# A nanobody at the helical face of a DUF7344 protein

The starting design was a 119-residue nanobody modelled against a largely helical patch of a DUF7344 domain-containing protein from Halobacteriales. All structures and outcomes here were computed, without experimental confirmation.

Target sequence: MVESNTRSPQDHPADSTRAPGDEVFSVLADRQRRQILRYLHGSDPPEGIESIADAIEDRHDAPPRRELRIALHHKHLPKLDAAGLVEYAAGDSRVVDADGIESVESHLDTAEDLGGF

Starting nanobody: QVKLQESGGGLVQPGGSLRLSCASSVPILSFDFMGWYRQAPGKQRELVAGITRGGETFYADSVKGRFTISRDDAKNTVFLQMNSLTTEDTAVYYCNADYDSGYYFKEYWGQGTQVTVSS

Computed backbone of the complex, before any changes:
């Protein structure tokens, strides 16, 4: 069952990010997701969930590590994948592509300037 | 040996309700997260709802307001109340749990229960 299905549709993410819309703005409204995107934009995939957690955990208002990992795996990375900003291989807990972040790069800088950490 | 056993699936008409249960062979306080995923034919498995040990809940946008996840620590069971069902909710529903030991984490899956929403 698992082997026949969950990975095939994810093997073919959108080739390019679409213009920002309501879904992308909803994804970017979350501070943790913006931090995740900033980290991944400056990194070279593949990136494991533990490396992402390490980078985010260093922030002074980060959630406890276990809660962070849960949110990354079940909520944040799947939402970023669905929006075409990253490719998340959930079975391996790894981001394998992050080229889609380029389409929202300017929104990451602006949000950080306004919200701080 | 952790075992997760789903129950409560079945055939239901659009607009109907079902309640799924996932019984754990170990205390569910052992897990950091428990939840429900679903997979329709030809589609990716997706998170439907989840709940952490601390009570934080997660819901897919497509089910918010219709589905409610809850847990009963004394019965070692997690529930998914599904209301206002539509044909788009037809899928195999899988119980999921995970645990982070500090060195690694393990993820556990049930065998799945079929939910079919059809006239």
């Amino acid at each position: 069952m698992v082997e026949s299905n969950t990975r095939s549709p994810q093997d073919h993410p959108a080739d390019s990010t679409r213009a920002p819309g309501d879904e992308v703005f909803s994804v970017l409204a979350d501070r943790q997701r913006r931090q995740i995107l900033r980290y991944l934009h400056g990194s070279d995939p593949p990136e494991g969930i533990e490396s992402i957690a390490d980078a985010i955990e260093d922030r002074h208002d980060a959630p406890p590590r276990r809660e962070l990992r849960i949110a990354l795996h079940h909520k944040h990375l799947p939402k970023l994948d669905a929006a075409g900003l990253v490719e998340y291989a959930a079975g391996d807990s790894r981001v394998v592509d992050a080229d889609g972040i380029e389409s929202v790069e300017s929104h990451l800088d602006t949000a950080e300037d306004l919200g701080g950490f | 040996q952790v075992k997760l056993q789903e129950s409560g699936g079945g055939l239901v008409q659009p607009g109907g309700s079902l309640r799924l249960s996932c019984a754990s062979s170990v205390p569910i306080l052992s897990f950091d997260f428990m939840g429900w995923y679903r997979q329709a034919p030809g589609k990716q498995r997706e998170l439907v709802a989840g709940i952490t040990r601390g009570g934080e809940t997660f819901y897919a946008d497509s089910v918010k307001g219709r589905f409610t996840i809850s847990r009963d620590d004394a019965k070692n069971t997690v529930f998914l109340q599904m209301n206002s069902l539509t044909t788009e909710d037809t899928a195999v529903y899988y119980c999921n749990a995970d645990y982070d030991s500090g060195y690694y984490f393990k993820e556990y899956w049930g065998q799945g229960t079929q939910v079919t929403v059809s006239s």

Numbering runs sequentially along each chain rather than by an antibody scheme, and residues belong to the binder unless marked as the target's.

Phe33 of CDR1, framework residues Tyr37 and Leu47, and Asp98 of CDR3 gathered around target His74. CDR2 lay over target Ile70, while Asp32 and Asp100 formed salt bridges with target Arg69. Each round altered the best design so far, called the reference.

## CDR3 and the edge of CDR2

Round 1 combined T52V, D98Y and F105W. Thr52 had rested on target Ile70, Asp98 had hydrogen-bonded to target His74, and Phe105 had lain against target Arg69. Predicted affinity sank below the reference. No reliable placement emerged; the larger rings may have crowded the interface.

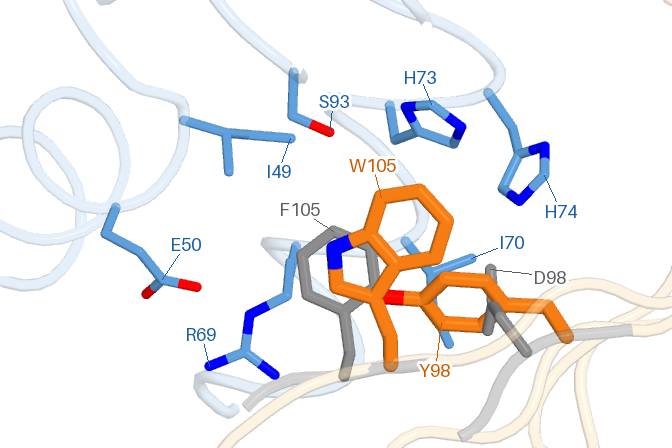
F105W and D98Y near target Arg69, His73 and His74, with old side chains gray, new ones orange and target residues blue. The close-ups each come from a single predicted structure, whose polar contacts are dashed; only those that persist from model to model count as bonds in the text.

Round 2 tried N96S, D100V and F105L. Asn96 had grazed target His74, Asp100 had made a backbone hydrogen bond with target Arg66, and both Asp100 and Phe105 had engaged target Arg69. The computed verdict was detrimental. The binder's position became uncertain, perhaps partly because valine could not sustain the salt bridge.

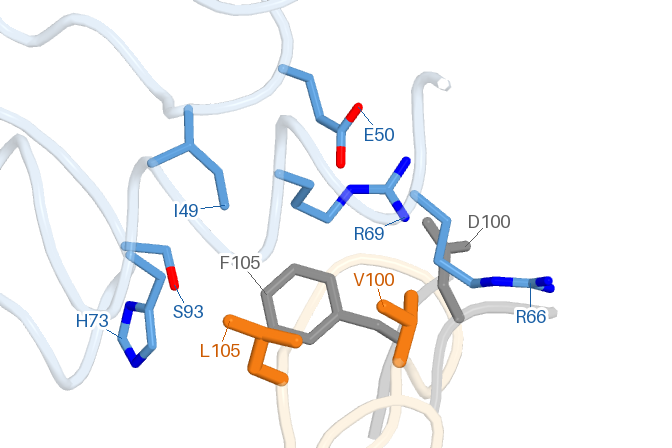
D100V and F105L near target Arg66, Arg69 and His73.

Round 3 paired T52S, trimming the side chain against target Ile70, with S101Y, at a position without stable contact. Predicted binding improved, making this the reference. Ser52 only brushed target Glu67 and Ile70, Tyr101 found no lasting partner, and Phe105 gained contact with target Ser93. CDR3 may have settled better, but neither replacement could be credited alone.

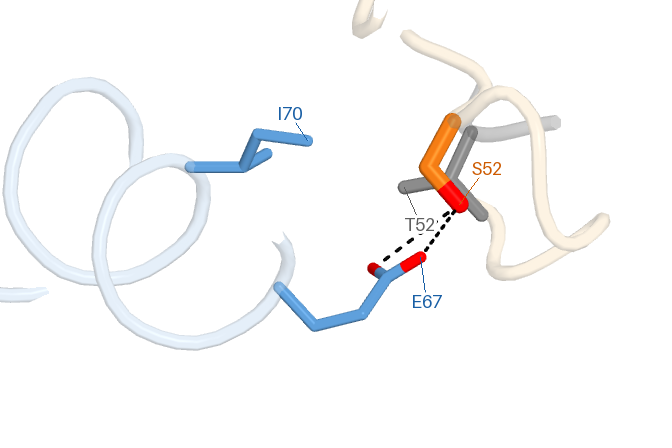
T52S beside target Glu67 and Ile70.

Round 4 brought G54R and Y103N. Gly54 had made no consistent contact, and Tyr103 had skimmed target Glu50. The modelled variant looked like a far worse binder. Arg54 lay against target Glu67, while Asn103 had no stable partner. These contacts did not explain so large a loss.

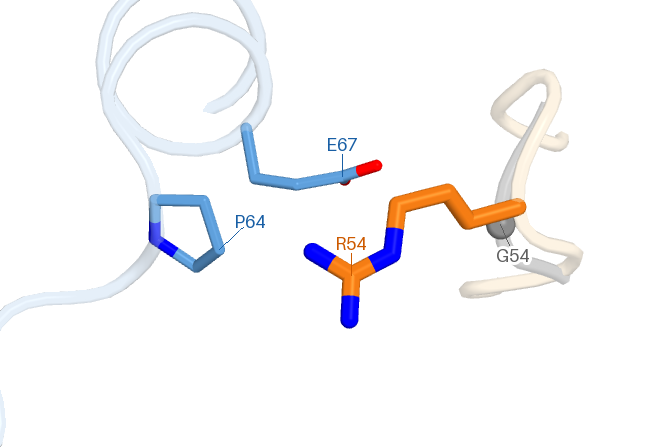
G54R near target Pro64 and Glu67.

## CDR1 beside target Ile70

Round 5 tested F33L and G102N. Phe33 had pressed against target Ile70 and His74; Gly102 had no regular partner. Expected affinity fell far below the reference. No dependable pose was found, possibly because leucine lacked the ring's broad surface or the loop needed glycine's flexibility.

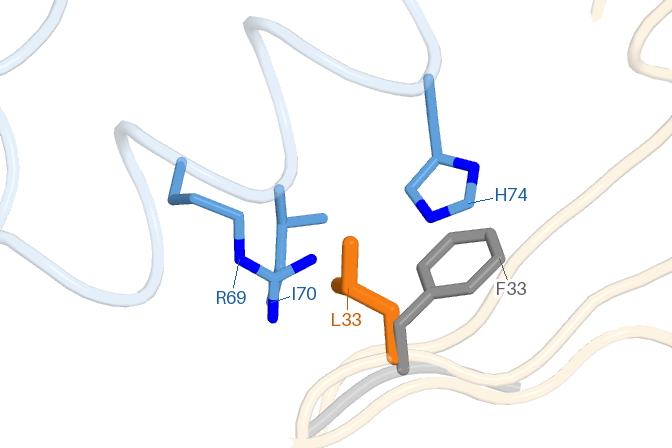
F33L, with the variant laid onto the earlier pose, near target Arg69, Ile70 and His74.

Round 6 joined D32E with Y104D. In the reference, Asp32 had salt bridges to target Arg66 and Arg69, and Tyr104 grazed target Glu50. The prediction was strongly detrimental. The binder shifted: Glu32 paired with target Arg66 and touched target Ile70, while Asp104 brushed target Asp92 and Ser93. Positions 32 and 98 both lost salt bridges to target Arg69, a plausible cost, and Phe105 stopped resting on target Ser93.

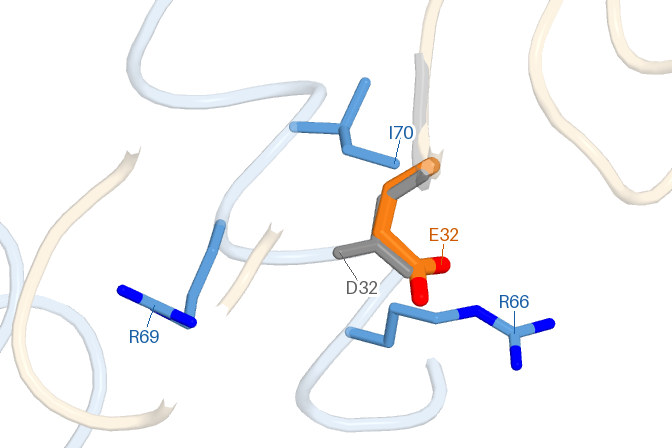
D32E among target Arg66, Arg69 and Ile70.

## The base of CDR3 and the target histidines

Round 7 introduced G54R, Y104R and E107D. Gly54 had lacked a partner, Tyr104 had skimmed target Glu50, and Glu107 had leaned on and hydrogen-bonded to target His73. Modelled binding got much worse. Without a trustworthy pose, the cause remained unclear.

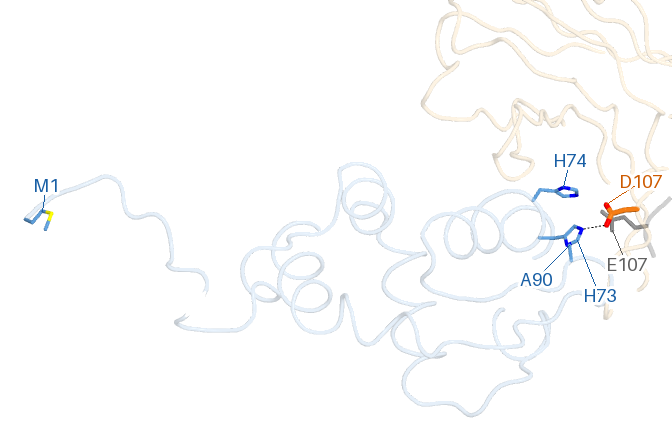
E107D near target His73, His74 and Ala90.

Round 8 made the replacements N96Q, D98N and Y103R. Asn96 and Tyr103 had lightly touched target His74 and Glu50, respectively; Asp98 had a salt bridge to target Arg69 and a hydrogen bond to target His74. In prediction, this looked like a much poorer binder. It could not be placed reliably, so no contact accounted for the loss.

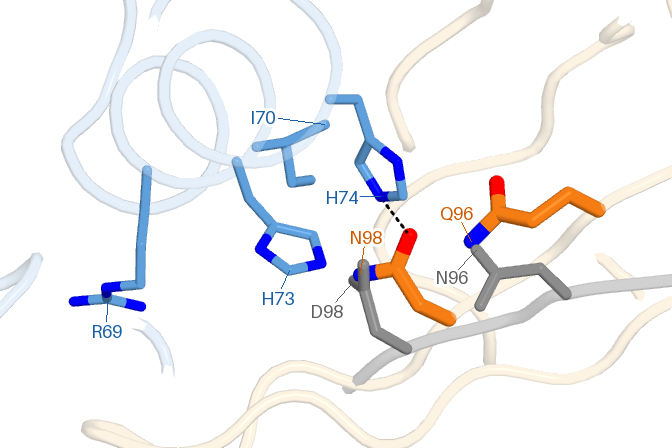
D98N and N96Q near target Arg69, His73 and His74.

Round 9 combined D98M, Y103N and E107D, changing the residues that met target Arg69 and His74, target Glu50, and target His73, respectively. Predicted affinity rose, and this became the reference.

In a shifted pose, Met98 lay against target His74, Asn103 grazed target Asp92 and Ser93, and Asp107 kept the hydrogen bond to target His73. Gln44 reached target Ala82, Glu56 met target Glu67, and Gly102 gained a backbone hydrogen bond with target Arg69. Asp32 lost its bridge to target Arg66, and Phe105 its packing against target Ser93. Flexible, nonpolar methionine may have fitted the histidine ring better than aspartate, asparagine or tyrosine, though no round isolated it.

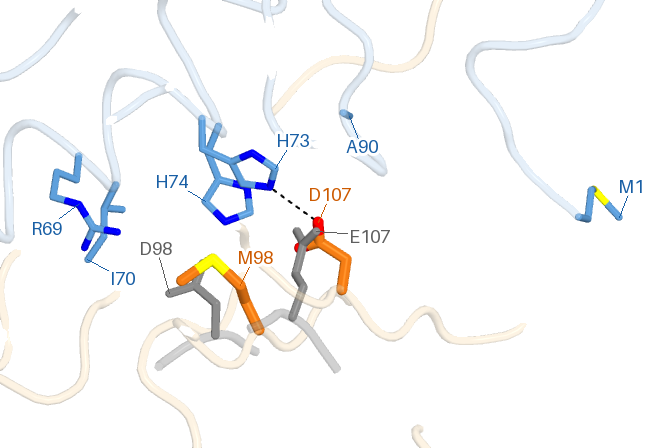
D98M and E107D near target Arg69, His73 and His74.

## The aromatic contacts

Round 10 paired F33Q with F58Y. Phe33 had covered target Ile70 and His74, and Phe58 target Ile70 and Ala71. The computed effect was heavily detrimental. The binder moved, leaving Gln33 on target Ile70 and Tyr58 on target Glu67 and Ile70, while Glu56 left target Glu67. Asp107 gained target His74, but positions 33 and 47 lost it, suggesting that nonpolar cover there mattered.

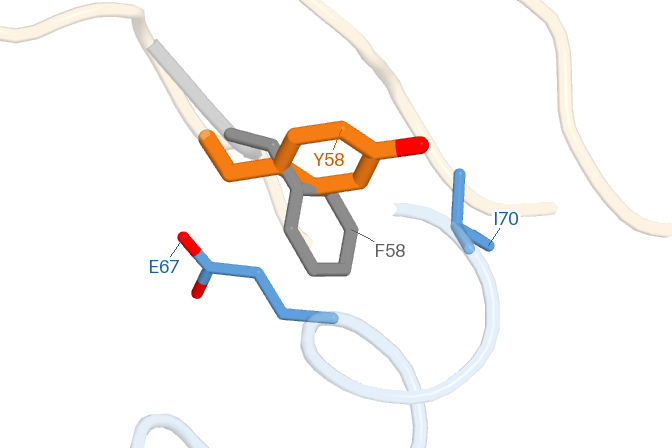
F58Y, with the old binder laid onto the new pose, near target Glu67 and Ile70.

Round 11 tried Y59R and F105W. Tyr59 had brushed target Lys75; Phe105 had nestled among target Ile49, Arg69 and His73, with a backbone hydrogen bond to target Ser93. Predicted binding worsened sharply. As in round 1, no convincing pose emerged, so tryptophan may have been too bulky for this niche.

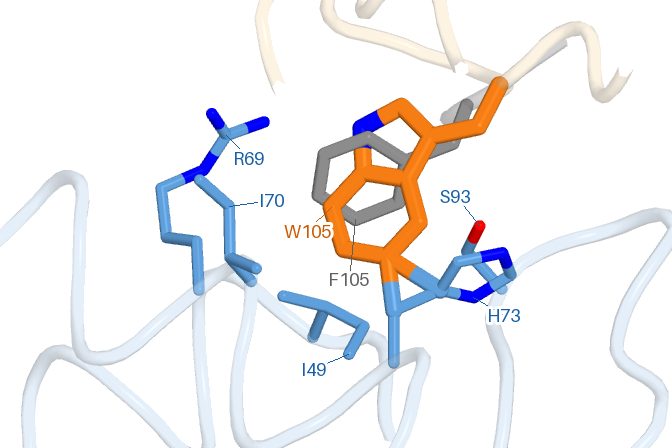
F105W among target Ile49, Arg69, His73 and Ser93.

## The tip of CDR3

Round 12 tested E56L, G102R and D107N. Glu56 had lain against the like-charged target Glu67, Gly102 had its backbone bond with target Arg69, and Asp107 had hydrogen-bonded to target His73. The variant looked far weaker in the model. Despite a shift, Leu56 and Arg102 kept those partners and Asp32 regained target Arg66, but Asn107 only grazed target His73. That lost hydrogen bond may have contributed.

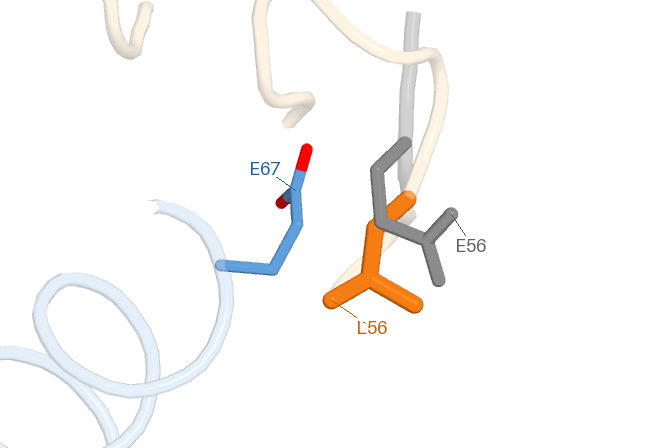
E56L beside target Glu67.

Round 13 brought G102D and Y104S. Gly102 had bonded with target Arg69, and Tyr104 had skimmed target Asp92 and Ser93. Computed affinity dropped far below the reference. The pose moved and neither new residue held a contact, although Asn103 reached target Glu50. Glycine permits backbone angles that other residues resist, which this turn may have required.

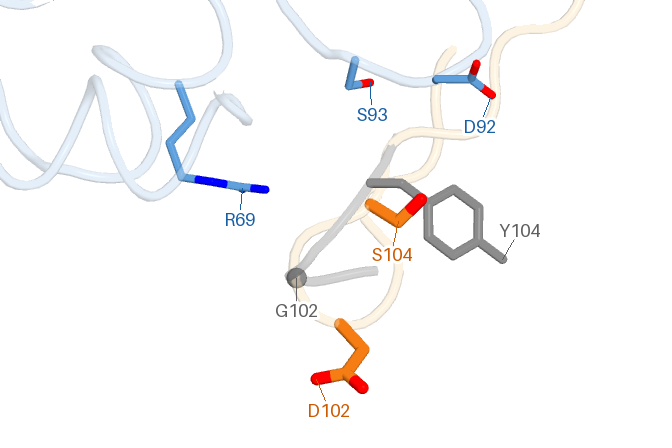
G102D and Y104S near target Arg69, Asp92 and Ser93.

Round 14 combined F33L, at the contact with target Ile70 and His74, and G102E, at the backbone bond with target Arg69. The predicted verdict was severely detrimental. Placement was unresolved, echoing round 5, and either replacement could have been responsible.

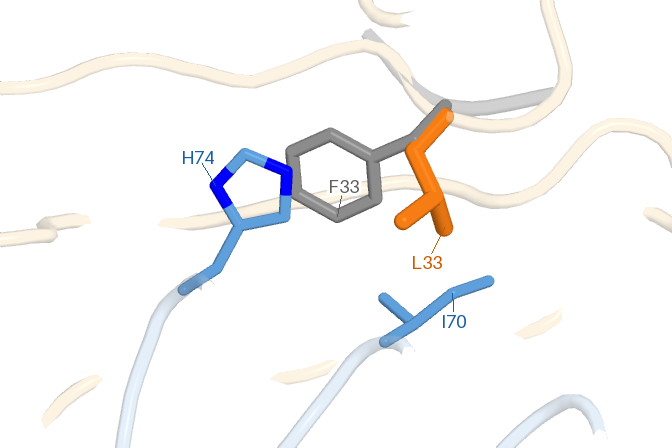
F33L, with the variant laid onto the earlier pose, beside target Ile70 and His74.

## CDR2 beside target Arg66 and Glu67

Round 15 introduced G54R and T57L, where neither old residue had a lasting contact. Modelled binding got better, and the variant became the reference. Leu57 found no stable partner, while Arg54 lay against target Arg66. Arginines can stack despite their like charges, and Glu56, salt-bridged to that same target residue, may have eased the repulsion. G54R had appeared in the losses of rounds 4 and 7, so its effect may have depended on the pose and accompanying replacements.

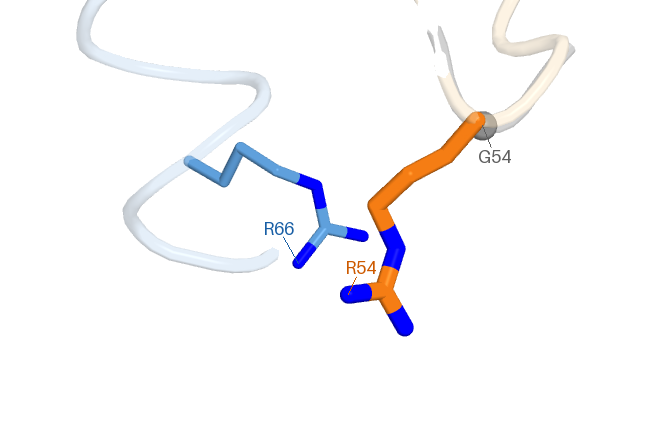
G54R beside target Arg66.

Round 16 paired E56Y with Y101R. Glu56 had bridged to target Arg66 and touched target Glu67; Tyr101 had no regular contact. The predicted binder looked neither better nor worse, so the reference stayed. Tyr56 rested on target Glu67, Arg101 remained unengaged, and Ser52 gained a hydrogen bond to target Glu67. That bond and reduced repulsion perhaps offset the lost salt bridge.

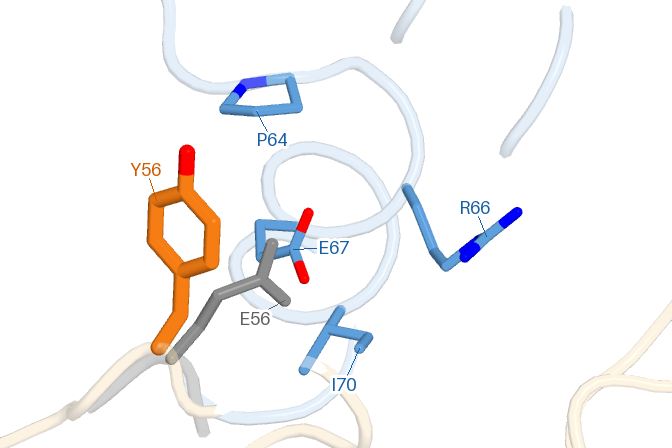
E56Y near target Arg66, Glu67 and Ile70.

## The whole interface

The best design came from round 15 and was predicted to bind far better than the start, with moderate confidence in its interface. It carried T52S, G54R, T57L, D98M, S101Y, Y103N and E107D.

Final sequence: QVKLQESGGGLVQPGGSLRLSCASSVPILSFDFMGWYRQAPGKQRELVAGISRRGELFYADSVKGRFTISRDDAKNTVFLQMNSLTTEDTAVYYCNAMYDYGNYFKDYWGQGTQVTVSS

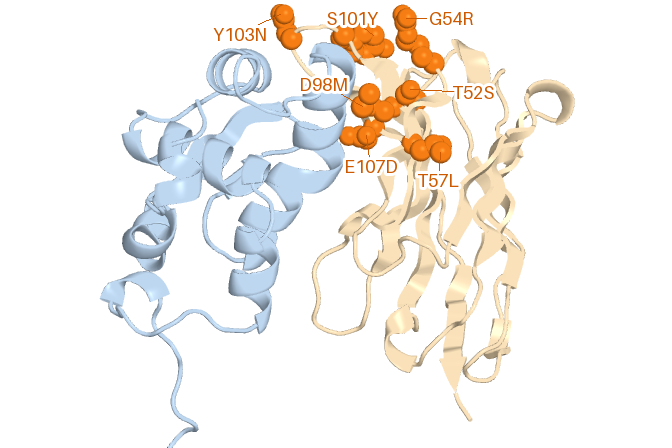
The final complex, with the target pale blue, the binder pale orange and side chains differing from the start as orange spheres.

The predictions favored nonpolar cover over target Ile70 and His74, supplied by Phe33, Phe58 and Met98 alongside the unvaried Tyr37 and Leu47. Around target Arg69, they favored an acid at 100, glycine at 102 and phenylalanine at 105, with an acidic hydrogen-bond partner at 107 for target His73. CDR2 appeared more permissive, accommodating serine at 52, glutamate or tyrosine at 56 and, in one setting, arginine at 54.

The changes to avoid were replacements of Phe33, Gly102 or Phe105, which always accompanied weaker predicted binding. Because every round changed several residues, these preferences remained inferences from combinations.